A site made of helices lying beside strands poses a mixed chemical problem: a binder must accommodate charged side chains, greasy patches and exposed backbone, all while displacing the water around them. The target here is a heme NO-binding domain-containing protein from Legionella, and the binder is an antibody Fv with a heavy and a light chain. Every structure and binding effect described is computed, and none is measured in a laboratory.

Target sequence: MKGIIFNEFLNFVEKSESYTLVDQIIMDSHLKSNGAYTSIGTYAPEELFQLVKALAMKNGKPTSMILQEYGEYLFEVFAKKYPQFFREKKSVFQFLEALETHIHFGVKKLYDHTELPHFECQYHSQKQMEMIYTSSRPLADFAEGLIRGCIKYHKENMTIVRENLPAKTGFKVRFVLTKGDPDE

Starting binder: VH: QVQLVQSGAEVKKPGSSVKVSCKASGGSFSDSVISWVRQAPGQGLEYLGYILPIEDYPRYNQKFKGRVTITADKSTSTAYMELSSLRSEDTAVYYCARGDYSNGEIIPMEYWGQGTMVTVSS VL: DVVMTQSPLSLPVTLGQPASISCRSSQSLLSYDGSSRLYWFQQRPGQSPRRLIYKGSTRDSGVPDRFSGSGSGTDFTLKISRVEAEDVGVYYCMQFQNTKATFGQGTKLEIK

Predicted structure:
């Protein structure tokens, strides 16, 4: 997992809570990195879960909620940092489908080559798309947060339905995204 | 005007490797997708994989994963396909094909190379 | 894996008559814009393949008007309104989505 994910998580905690809480969760997490991340460095995904757990114990939010809120925040950070890539995609569906093709502009900024998630998209109609998310890690809440950030960025009225699928190893999740009516 | 020129025919022994080149001219090589397709004598078309030169990241047909290596050199506008552990069943014409990439969408295989005959015999 | 099935595999046609080639996908090829991730190729004897149609129904530049693609979802058709001698060859459909491509078996068009 790339160091930018951890640095932005600590920034997220500072902005949403306090800089004092950032120091506390680093101390409580017993990290191999000791909270020092280079953006392009590669670190164990377990450190993110340790930070999220420490935050959950301090603020009383479920870890799933923290991961979703962070995912939404991180999408906004990346949209500001890479505005050309995000402006080229005209819709949520076009953006999400592009993730498998544009791996260097999106997915590889978050993951190293050994733990890349996979995305398979299929349209049920022009208003409904299914995305099969496959990962070695239990990051479906984080992925849902990123999708919600994408929806917010494109200002689309859209619902997400999520279903865990059977997997022999790792994690497999179906996201079904449905466009709503503009005046709902 | 887009053109794709492939390296010449090759005769190989079983167990060896072959590397086929595909030099692109015209258009932007960095904004393209280069696909590799083969055709055994009297048979249909079979997809091997592709590369986006700007991403420098190949994708493979699972049937060939582990034996096929696809690369691109942006400085020479040349793509390569290497097939290892050759068998008699790998005797085929190997094509490169160029498509366009825009907004995360690939529109594949608009322009085709002349093909490279690879014969695998003992 | 997406499977592409062409019908017929051999198509003898009288010059000047219409021809129709069917292609079926094991999965929907619908795209975000309502087009299909479906492509048609022609391979004349001894030549490299040539793309005729992309995104289900859009003719490539220089492809004669007598060629048309139709269909959506899982069922697609390539039509030649009036077959000419130069149309002899093998026709392939192909799907391309989720970084993967699959060709149909090919349809050999011959003049009776």
């Amino acid at each position: 997992m790339k160091g930018i994910i951890f640095n932005e998580f600590l920034n997220f905690v500072e902005k949403s809570e306090s800089y004092t809480l950032v120091d506390q969760i680093i101390m409580d997490s017993h990290l191999k990195s000791n909270g020092a991340y280079t953006s392009i460095g590669t670190y164990a995904p377990e450190e993110l879960f340790q930070l999220v757990k420490a935050l959950a114990m301090k603020n009383g939010k479920p870890t799933s909620m923290i991961l979703q809120e962070y995912g939404e925040y991180l999408f906004e950070v990346f949209a500001k940092k890479y505005p050309q890539f995000f402006r080229e995609k005209k819709s949520v569906f076009q953006f999400l489908e592009a993730l498998e093709t544009h791996i260097h502009f999106g997915v590889k900024k978050l993951y190293d080559h050994t733990e890349l998630p996979h995305f398979e998209c299929q349209y049920h109609s022009q208003k409904q798309m299914e995305m099969i998310y496959t990962s070695s890690r239990p990051l479906a809440d984080f992925a849902e947060g990123l999708i919600r950030g994408c929806i917010k960025y494109h200002k689309e009225n859209m619902t997400i339905v999520r279903e865990n699928l059977p997997a022999k190893t790792g994690f497999k999740v179906r996201f079904v995204l449905t466009k709503g009516d503009p005046d709902e | 005007q887009v053109q794709l020129v492939q390296s010449g025919a090759e005769v190989k022994k079983p167990g060896s490797s072959v590397k086929v080149s595909c030099k692109a001219s015209g258009g932007s090589f960095s904004d393209s997708v280069i696909s590799w397709v083969r055709q055994a004598p009297g048979q249909g078309l079979e997809y091997l994989g592709y590369i986006l030169p700007i991403e420098d990241y190949p994708r493979y047909n699972q049937k060939f994963k582990g034996r096929v290596t696809i690369t691109a050199d942006k400085s020479t506008s040349t793509a390569y396909m290497e097939l290892s552990s050759l068998r008699s069943e790998d005797t085929a014409v190997y094509y490169c094909a160029r498509g366009d990439y825009s907004n995360g969408e690939i529109i594949p295989m608009e322009y085709w190379g002349q093909g490279t005959m690879v014969t695998v015999s003992s | 894996d997406v499977v592409m099935t062409q019908s017929p595999l051999s198509l003898p046609v009288t010059l000047g008559q219409p021809a129709s080639i069917s292609c079926r996908s094991s999965q929907s090829l619908l795209s975000y814009d309502g087009s299909s991730r479906l492509y048609w190729f022609q391979q004349r004897p001894g030549q490299s393949p040539r793309r005729l149609i992309y995104k289900g129904s859009t003719r490539d530049s220089g492809v004669p008007d007598r060629f048309s693609g139709s269909g959506s979802g899982t069922d697609f058709t390539l039509k030649i309104s009036r077959v000419e001698a130069e149309d002899v060859g093998v026709y392939y459909c192909m799907q391309f989505q989720n970084t993967k491509a699959t060709f149909g078996q090919g349809t050999k068009l011959e003049i009776k």

Residues are numbered sequentially along each chain, without an antibody numbering scheme. Each mutant is made from, and compared with, the baseline, meaning the best design so far.

Following heavy p.Glu55Tyr, how does the binder compare with the baseline?

Prediction: It binds comparably. Heavy Glu55, in CDR-H2, rests against target His102 and His104 and hydrogen bonds with both. Tyrosine gives up those bonds and lies against target His102 and Phe105. Aromatic contact may make up for the lost polar contacts, but it brings no net gain, and the edit is not kept.

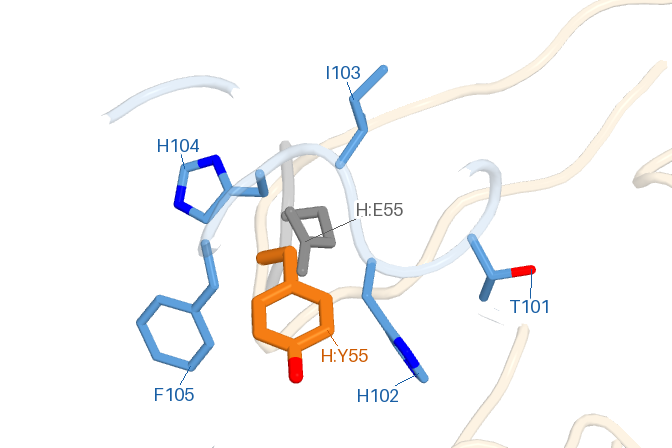
Heavy p.Glu55Tyr, with the old side chain in gray, the new one in orange, and target residues including His102, His104 and Phe105 in blue. These views use one predicted model apiece and draw its polar contacts as dashes; the text follows the consensus of the predictions, so the two can differ.

Which direction does binding move with light p.Thr99Pro?

Prediction: Sharply downward. Light Thr99, in CDR-L3, sits against target Glu100, whereas the proline mutant cannot be placed reliably on the target. Proline restricts the backbone and removes its amide hydrogen, so it may distort the loop. Threonine stays.

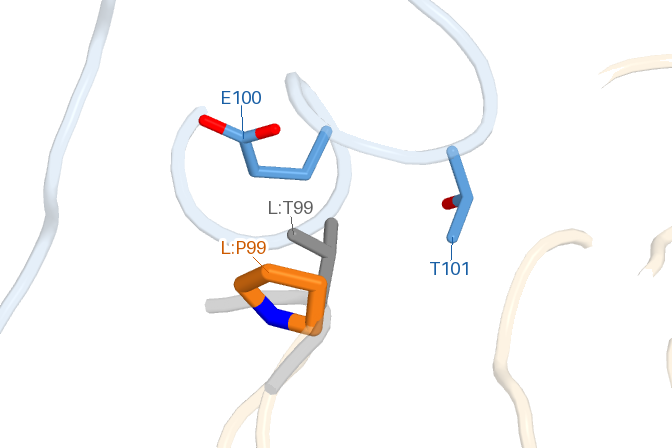
Light p.Thr99Pro beside target Glu100 and Thr101.

Is the light p.Asn98Ile mutant a better binder than the baseline?

Prediction: No, it is a far poorer one. Light Asn98, also in CDR-L3, lies against target Glu120 and hydrogen bonds to the backbone of target Cys121, in a strand. With isoleucine, no dependable binding arrangement emerges. A hydrocarbon side chain cannot make that bond, which is a plausible cause, and the edit is dropped.

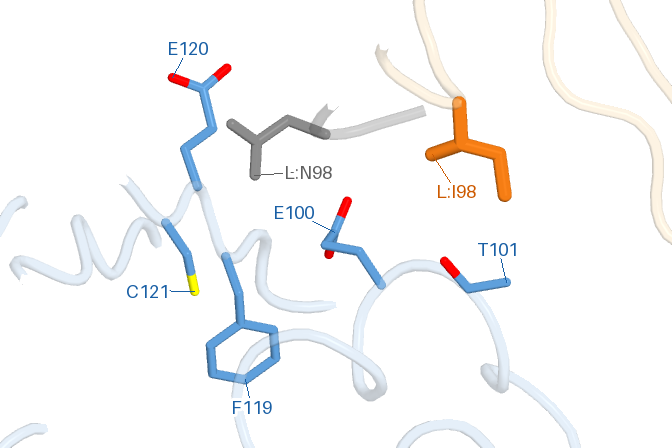
Light p.Asn98Ile, laid onto the baseline pose, near target Phe119, Glu120 and Cys121.

After heavy p.Asn103Gly, how does binding compare with the baseline?

Prediction: It is about the same. Heavy Asn103, in CDR-H3, leans on target Glu88. Glycine loses that contact, but its backbone hydrogen bonds to target Gln94. The loop seems able to trade one contact for another, and the baseline stands.

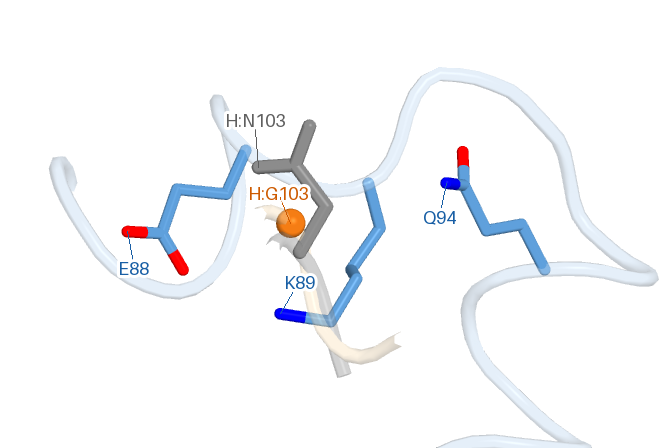
Heavy p.Asn103Gly with target Glu88, Lys89 and Gln94.

Which way does light p.Ser28Ala move binding?

Prediction: Nowhere; it stays flat. Light Ser28, in CDR-L1, only grazes target Gln122 and Tyr123, and alanine still brushes Gln122. Elsewhere, heavy Glu55 loses its hydrogen bond to target His102. The serine hydroxyl appears to contribute little at this fringe of the interface, and the edit is not carried forward.

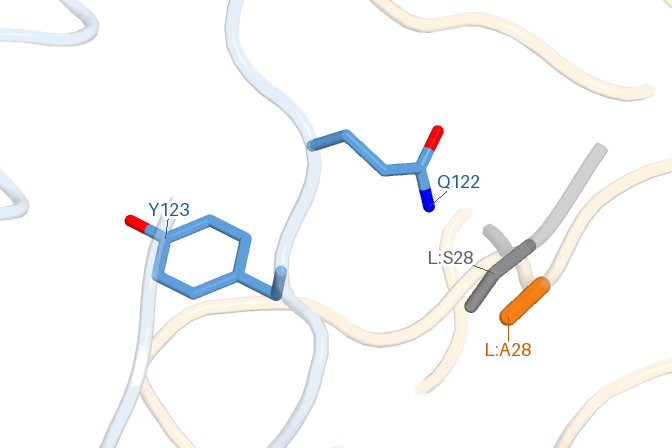
Light p.Ser28Ala beside target Gln122 and Tyr123.

Does light p.Asn98Val make a better binder than the baseline?

Prediction: No, a much poorer one. Valine is smaller than isoleucine, yet it too leaves the binder without a trustworthy placement. Trimming the hydrocarbon apparently does not help when the side chain still cannot bond to the backbone of target Cys121. Asparagine stays.

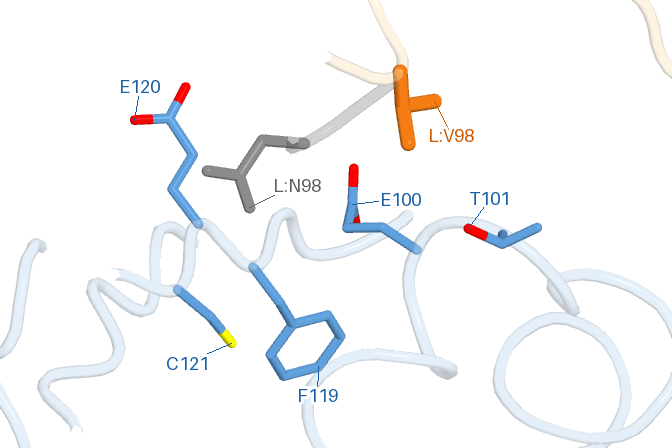
Light p.Asn98Val, laid onto the baseline pose, near target Phe119, Glu120 and Cys121.

Following heavy p.Asn103Gln, how does the binder measure up to the baseline?

Prediction: It binds comparably. The longer amide keeps the contact with target Glu88, and the residue's backbone gains a hydrogen bond to target Lys89, while heavy Glu55 loses its bond to target His102. With glycine and glutamine both tolerated, this position seems undemanding about size. The baseline is unchanged.

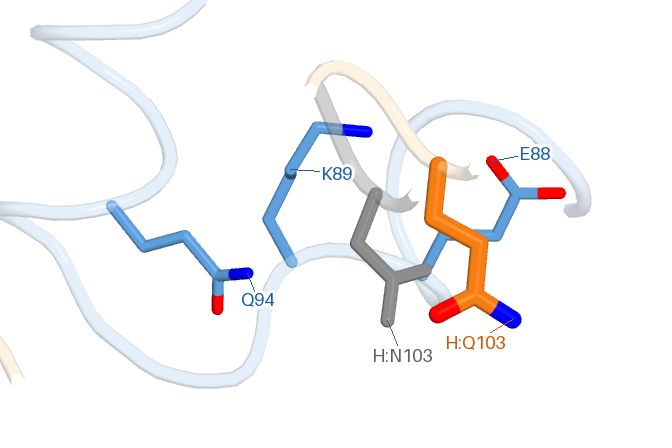
Heavy p.Asn103Gln with target Glu88, Lys89 and Gln94.

Which direction does binding take with heavy p.Tyr57His?

Prediction: It stays level. Heavy Tyr57, in CDR-H2, covers target Ile103, and histidine does likewise, although heavy Glu55 no longer rests against target His102. Either flat ring seems adequate against this aliphatic side chain. Tyrosine is retained.

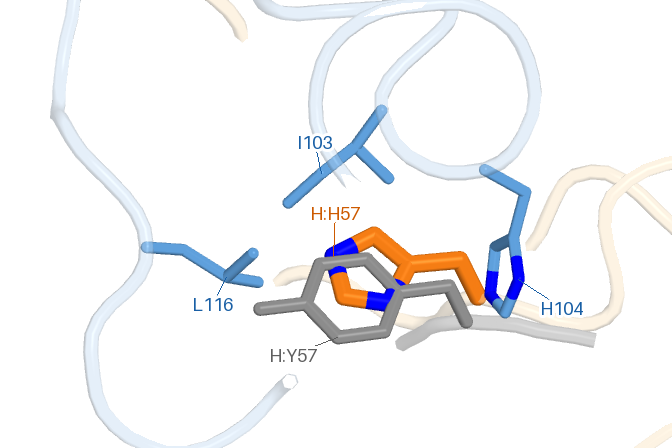
Heavy p.Tyr57His near target Ile103, His104 and Leu116.

Is the light p.Tyr32Trp/p.Asn98Leu mutant a better binder than the baseline?

Prediction: No, it is far poorer. In the baseline, light Tyr32 of CDR-L1 lies against target Gln94 and Tyr123, while light Asn98 bonds to the target strand. The mutant has no reliable placement from which to read new contacts. Earlier results make the loss of asparagine the likelier cause, but this pair cannot separate the edits, and it is set aside.

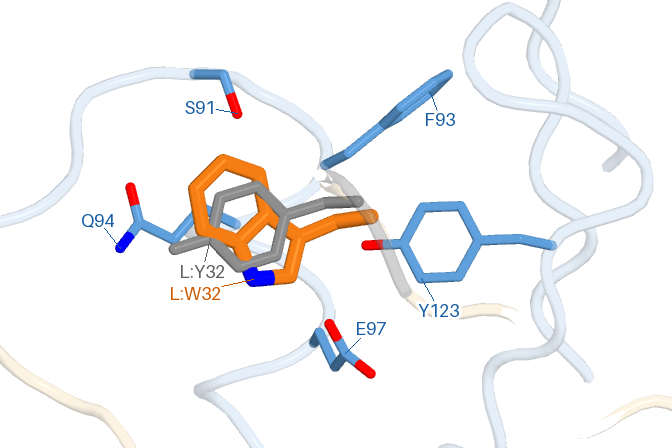
Light p.Tyr32Trp, laid onto the baseline pose, near target Phe93, Gln94, Glu97 and Tyr123.

With light p.Asn98Thr, how does the binder compare with the baseline?

Prediction: It binds far worse. Threonine can form hydrogen bonds, yet no convincing complex results. Its hydroxyl sits closer to the main chain than the asparagine amide does, on a branched carbon, so reaching the backbone of target Cys121 probably takes suitable geometry as well as polarity. The edit is discarded.

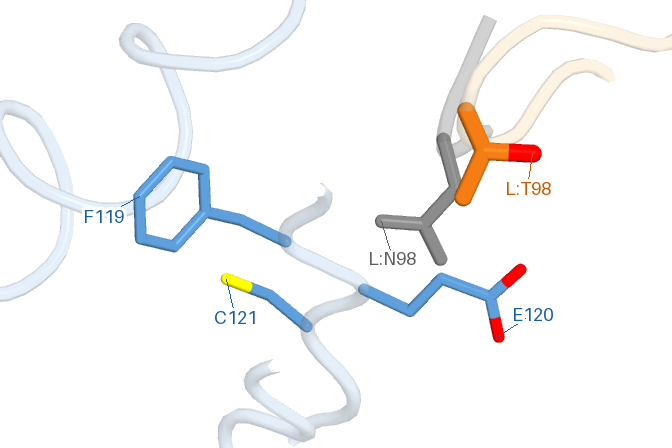
Light p.Asn98Thr, laid onto the baseline pose, with target Phe119, Glu120 and Cys121.

Which direction does binding move with heavy p.Tyr101Gln/light p.Asn98Trp?

Prediction: Steeply downward. Heavy Tyr101, in CDR-H3, both touches and hydrogen bonds to target His102. This mutant removes that ring and also puts a bulky indole where light Asn98 meets the target strand. Its position on the target is uncertain, and either edit could contribute, though replacing the asparagine alone is already costly in other mutants. Neither edit is kept.

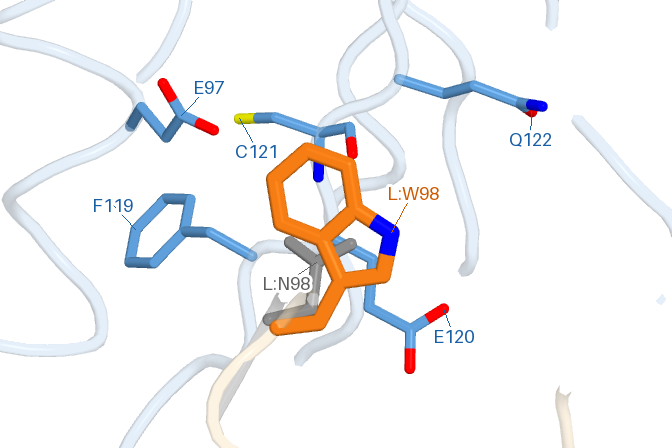
Light p.Asn98Trp, laid onto the baseline pose, near target Glu120, Cys121 and Gln122.

Is the heavy p.Glu55Asp version a better binder than the baseline?

Prediction: Yes, it is the better binder. Aspartate keeps the negative charge on a side chain shorter by a methylene. It still touches and hydrogen bonds to target His102, but exchanges the contacts with target His104 for a bond to the backbone of target Ile103.

Other residues adjust too. Heavy Tyr50 bonds to the backbone of target Thr101, heavy Leu52 meets target His102, and light Tyr32 bonds to target Gln94, while heavy Ile106 loses contact with target Thr101. The shorter acid may let the binder settle in a way that the larger glutamate and tyrosine do not. This mutant becomes the baseline.

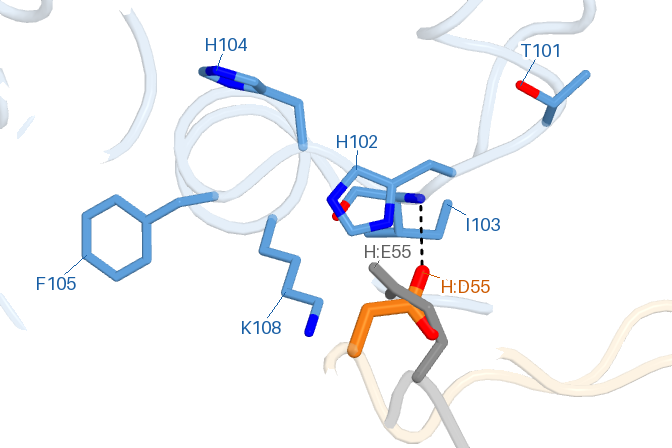
Heavy p.Glu55Asp with target His102, Ile103 and His104.

Following light p.Asp33Glu, how does the binder compare with the baseline?

Prediction: It binds much worse. Light Asp33, in CDR-L1, makes only glancing contact with target Gln126, and the same is true of glutamate. The contacts do not explain so large a loss. Aspartate stays, a reminder that keeping the charge does not make an edit harmless.

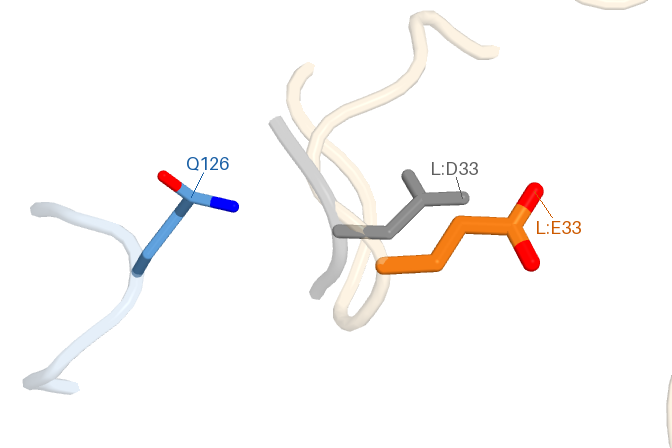
Light p.Asp33Glu beside target Gln126.

Which way does binding move with heavy p.Tyr50Phe/light p.Tyr32Trp?

Prediction: Upward. Without its hydroxyl, heavy Phe50 in CDR-H2 loses the bond to the backbone of target Thr101 and has no lasting target contact. Light Trp32 gives up the tyrosine's hydrogen bond to target Gln94, but still lies against Gln94 and Tyr123, spreads onto target Phe93 and Glu97, and bonds to Glu97 through its own backbone.

Meanwhile, heavy Asn103 gains contact with target Glu88 and a bond to its backbone. Heavy Asp55 shifts its packing from target His102 to His104 and loses its bond to target Ile103, and heavy Leu52 leaves target His102. The broader indole is a tempting explanation, but neither edit is tested alone, so the credit belongs to the pair. Both enter the baseline.

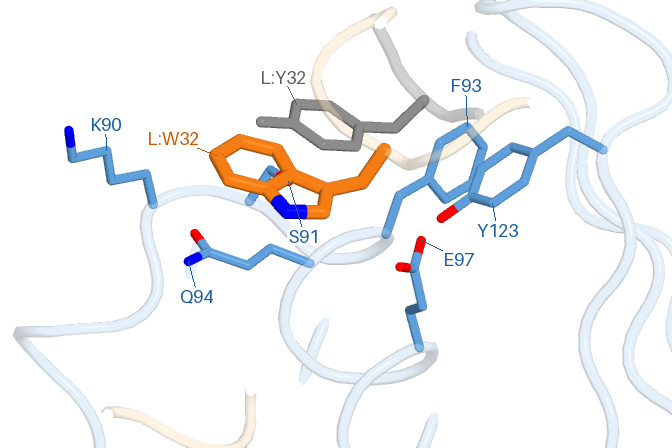
Light p.Tyr32Trp with target Phe93, Gln94, Glu97 and Tyr123.

Does light p.Lys100Ala give a better binder than the baseline?

Prediction: No, a far poorer one. Light Lys100, in CDR-L3, forms a salt bridge with target Glu120, whereas alanine makes no persistent contact. The effect reaches the other chain: heavy Asp55 leaves target His104, and heavy Asn103 loses its hydrogen bonds to target Glu88 and Lys89. The charge pair may help orient the whole binder, and lysine is retained.

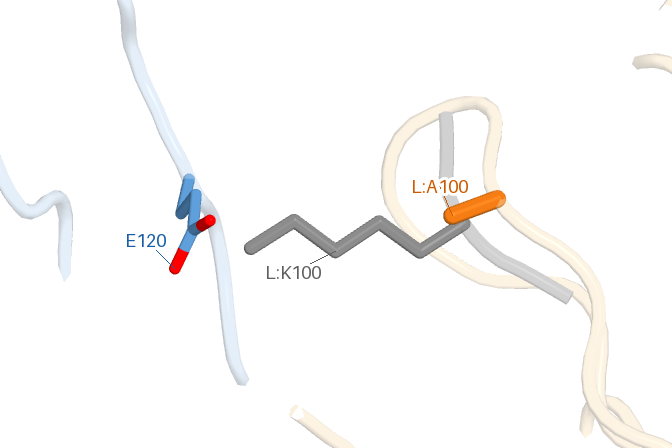
Light p.Lys100Ala beside target Glu120.

When light p.Asn98Ile is made on the present baseline, how does the binder compare?

Prediction: It again binds far worse. Asparagine still rests on target Glu120 and bonds to the backbone of target Cys121, and isoleucine again yields no dependable complex. The gains elsewhere apparently cannot cover for this position, so the edit is dropped.

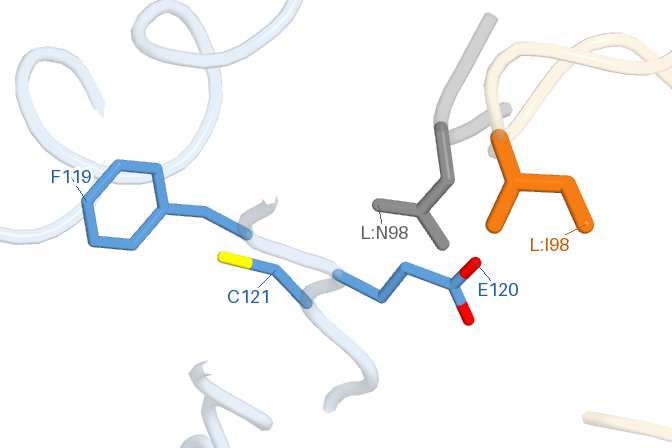
Light p.Asn98Ile, laid onto the baseline pose, with target Phe119, Glu120 and Cys121.

Which direction does binding move with light p.Arg37Lys?

Prediction: Upward. Light Arg37, in CDR-L1, forms a salt bridge with target Glu97. Lysine preserves the bridge and also nestles against that glutamate. Its slimmer, flexible side chain may fit better than a broad guanidinium where light Trp32 already touches the same target residue. The edit is kept.

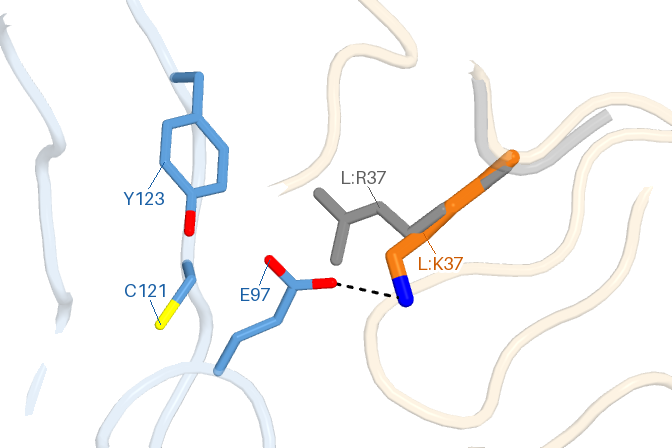
Light p.Arg37Lys near target Glu97, Cys121 and Tyr123.

The best design of the series carries heavy p.Tyr50Phe/p.Glu55Asp and light p.Tyr32Trp/p.Arg37Lys. It is predicted to bind far better than the start, and its interface is modelled with confidence.

Final binder: VH: QVQLVQSGAEVKKPGSSVKVSCKASGGSFSDSVISWVRQAPGQGLEYLGFILPIDDYPRYNQKFKGRVTITADKSTSTAYMELSSLRSEDTAVYYCARGDYSNGEIIPMEYWGQGTMVTVSS VL: DVVMTQSPLSLPVTLGQPASISCRSSQSLLSWDGSSKLYWFQQRPGQSPRRLIYKGSTRDSGVPDRFSGSGSGTDFTLKISRVEAEDVGVYYCMQFQNTKATFGQGTKLEIK

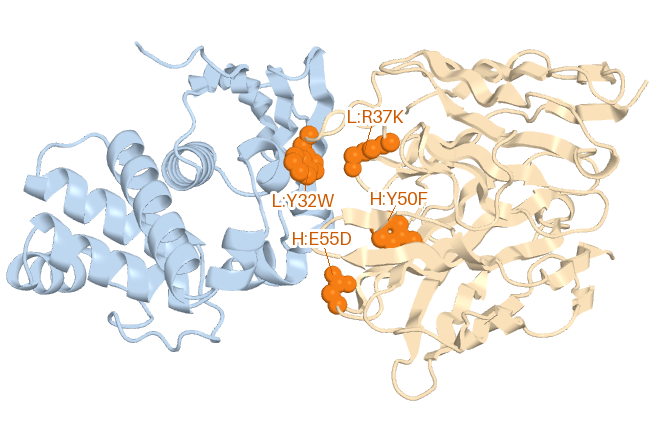
The whole final complex, with the target in pale blue, the binder in pale orange, and side chains that differ from the start as orange spheres.

What, then, does this target want from a binder? At the strand bearing target Glu120 and Cys121, the predictions favor an intact CDR-L3: an asparagine at light 98 to bond with the target backbone, a lysine at light 100 to pair with Glu120, and a threonine between them resting on target Glu100. Around target Phe93, Gln94 and Glu97, they favor lysine over arginine at light 37, and tryptophan at light 32, the latter supported only together with phenylalanine at heavy 50.

On the heavy side, the predictions favor a short acid at position 55, which ends up against target His104, and accept either tyrosine or histidine at position 57 over target Ile103. Heavy Tyr101, Gly104 and Ile106 gather around target Thr101 in the final model, though none is tested alone. Heavy 103 and light 28 tolerate the replacements tried.

The edits predicted to be most worth avoiding are hydrophobic residues or threonine at light 98, proline at light 99, removal of the lysine side chain at light 100, and a longer acid at light 33. Even when the charge is preserved, the predictions favor close attention to the length and shape of the side chain that carries it.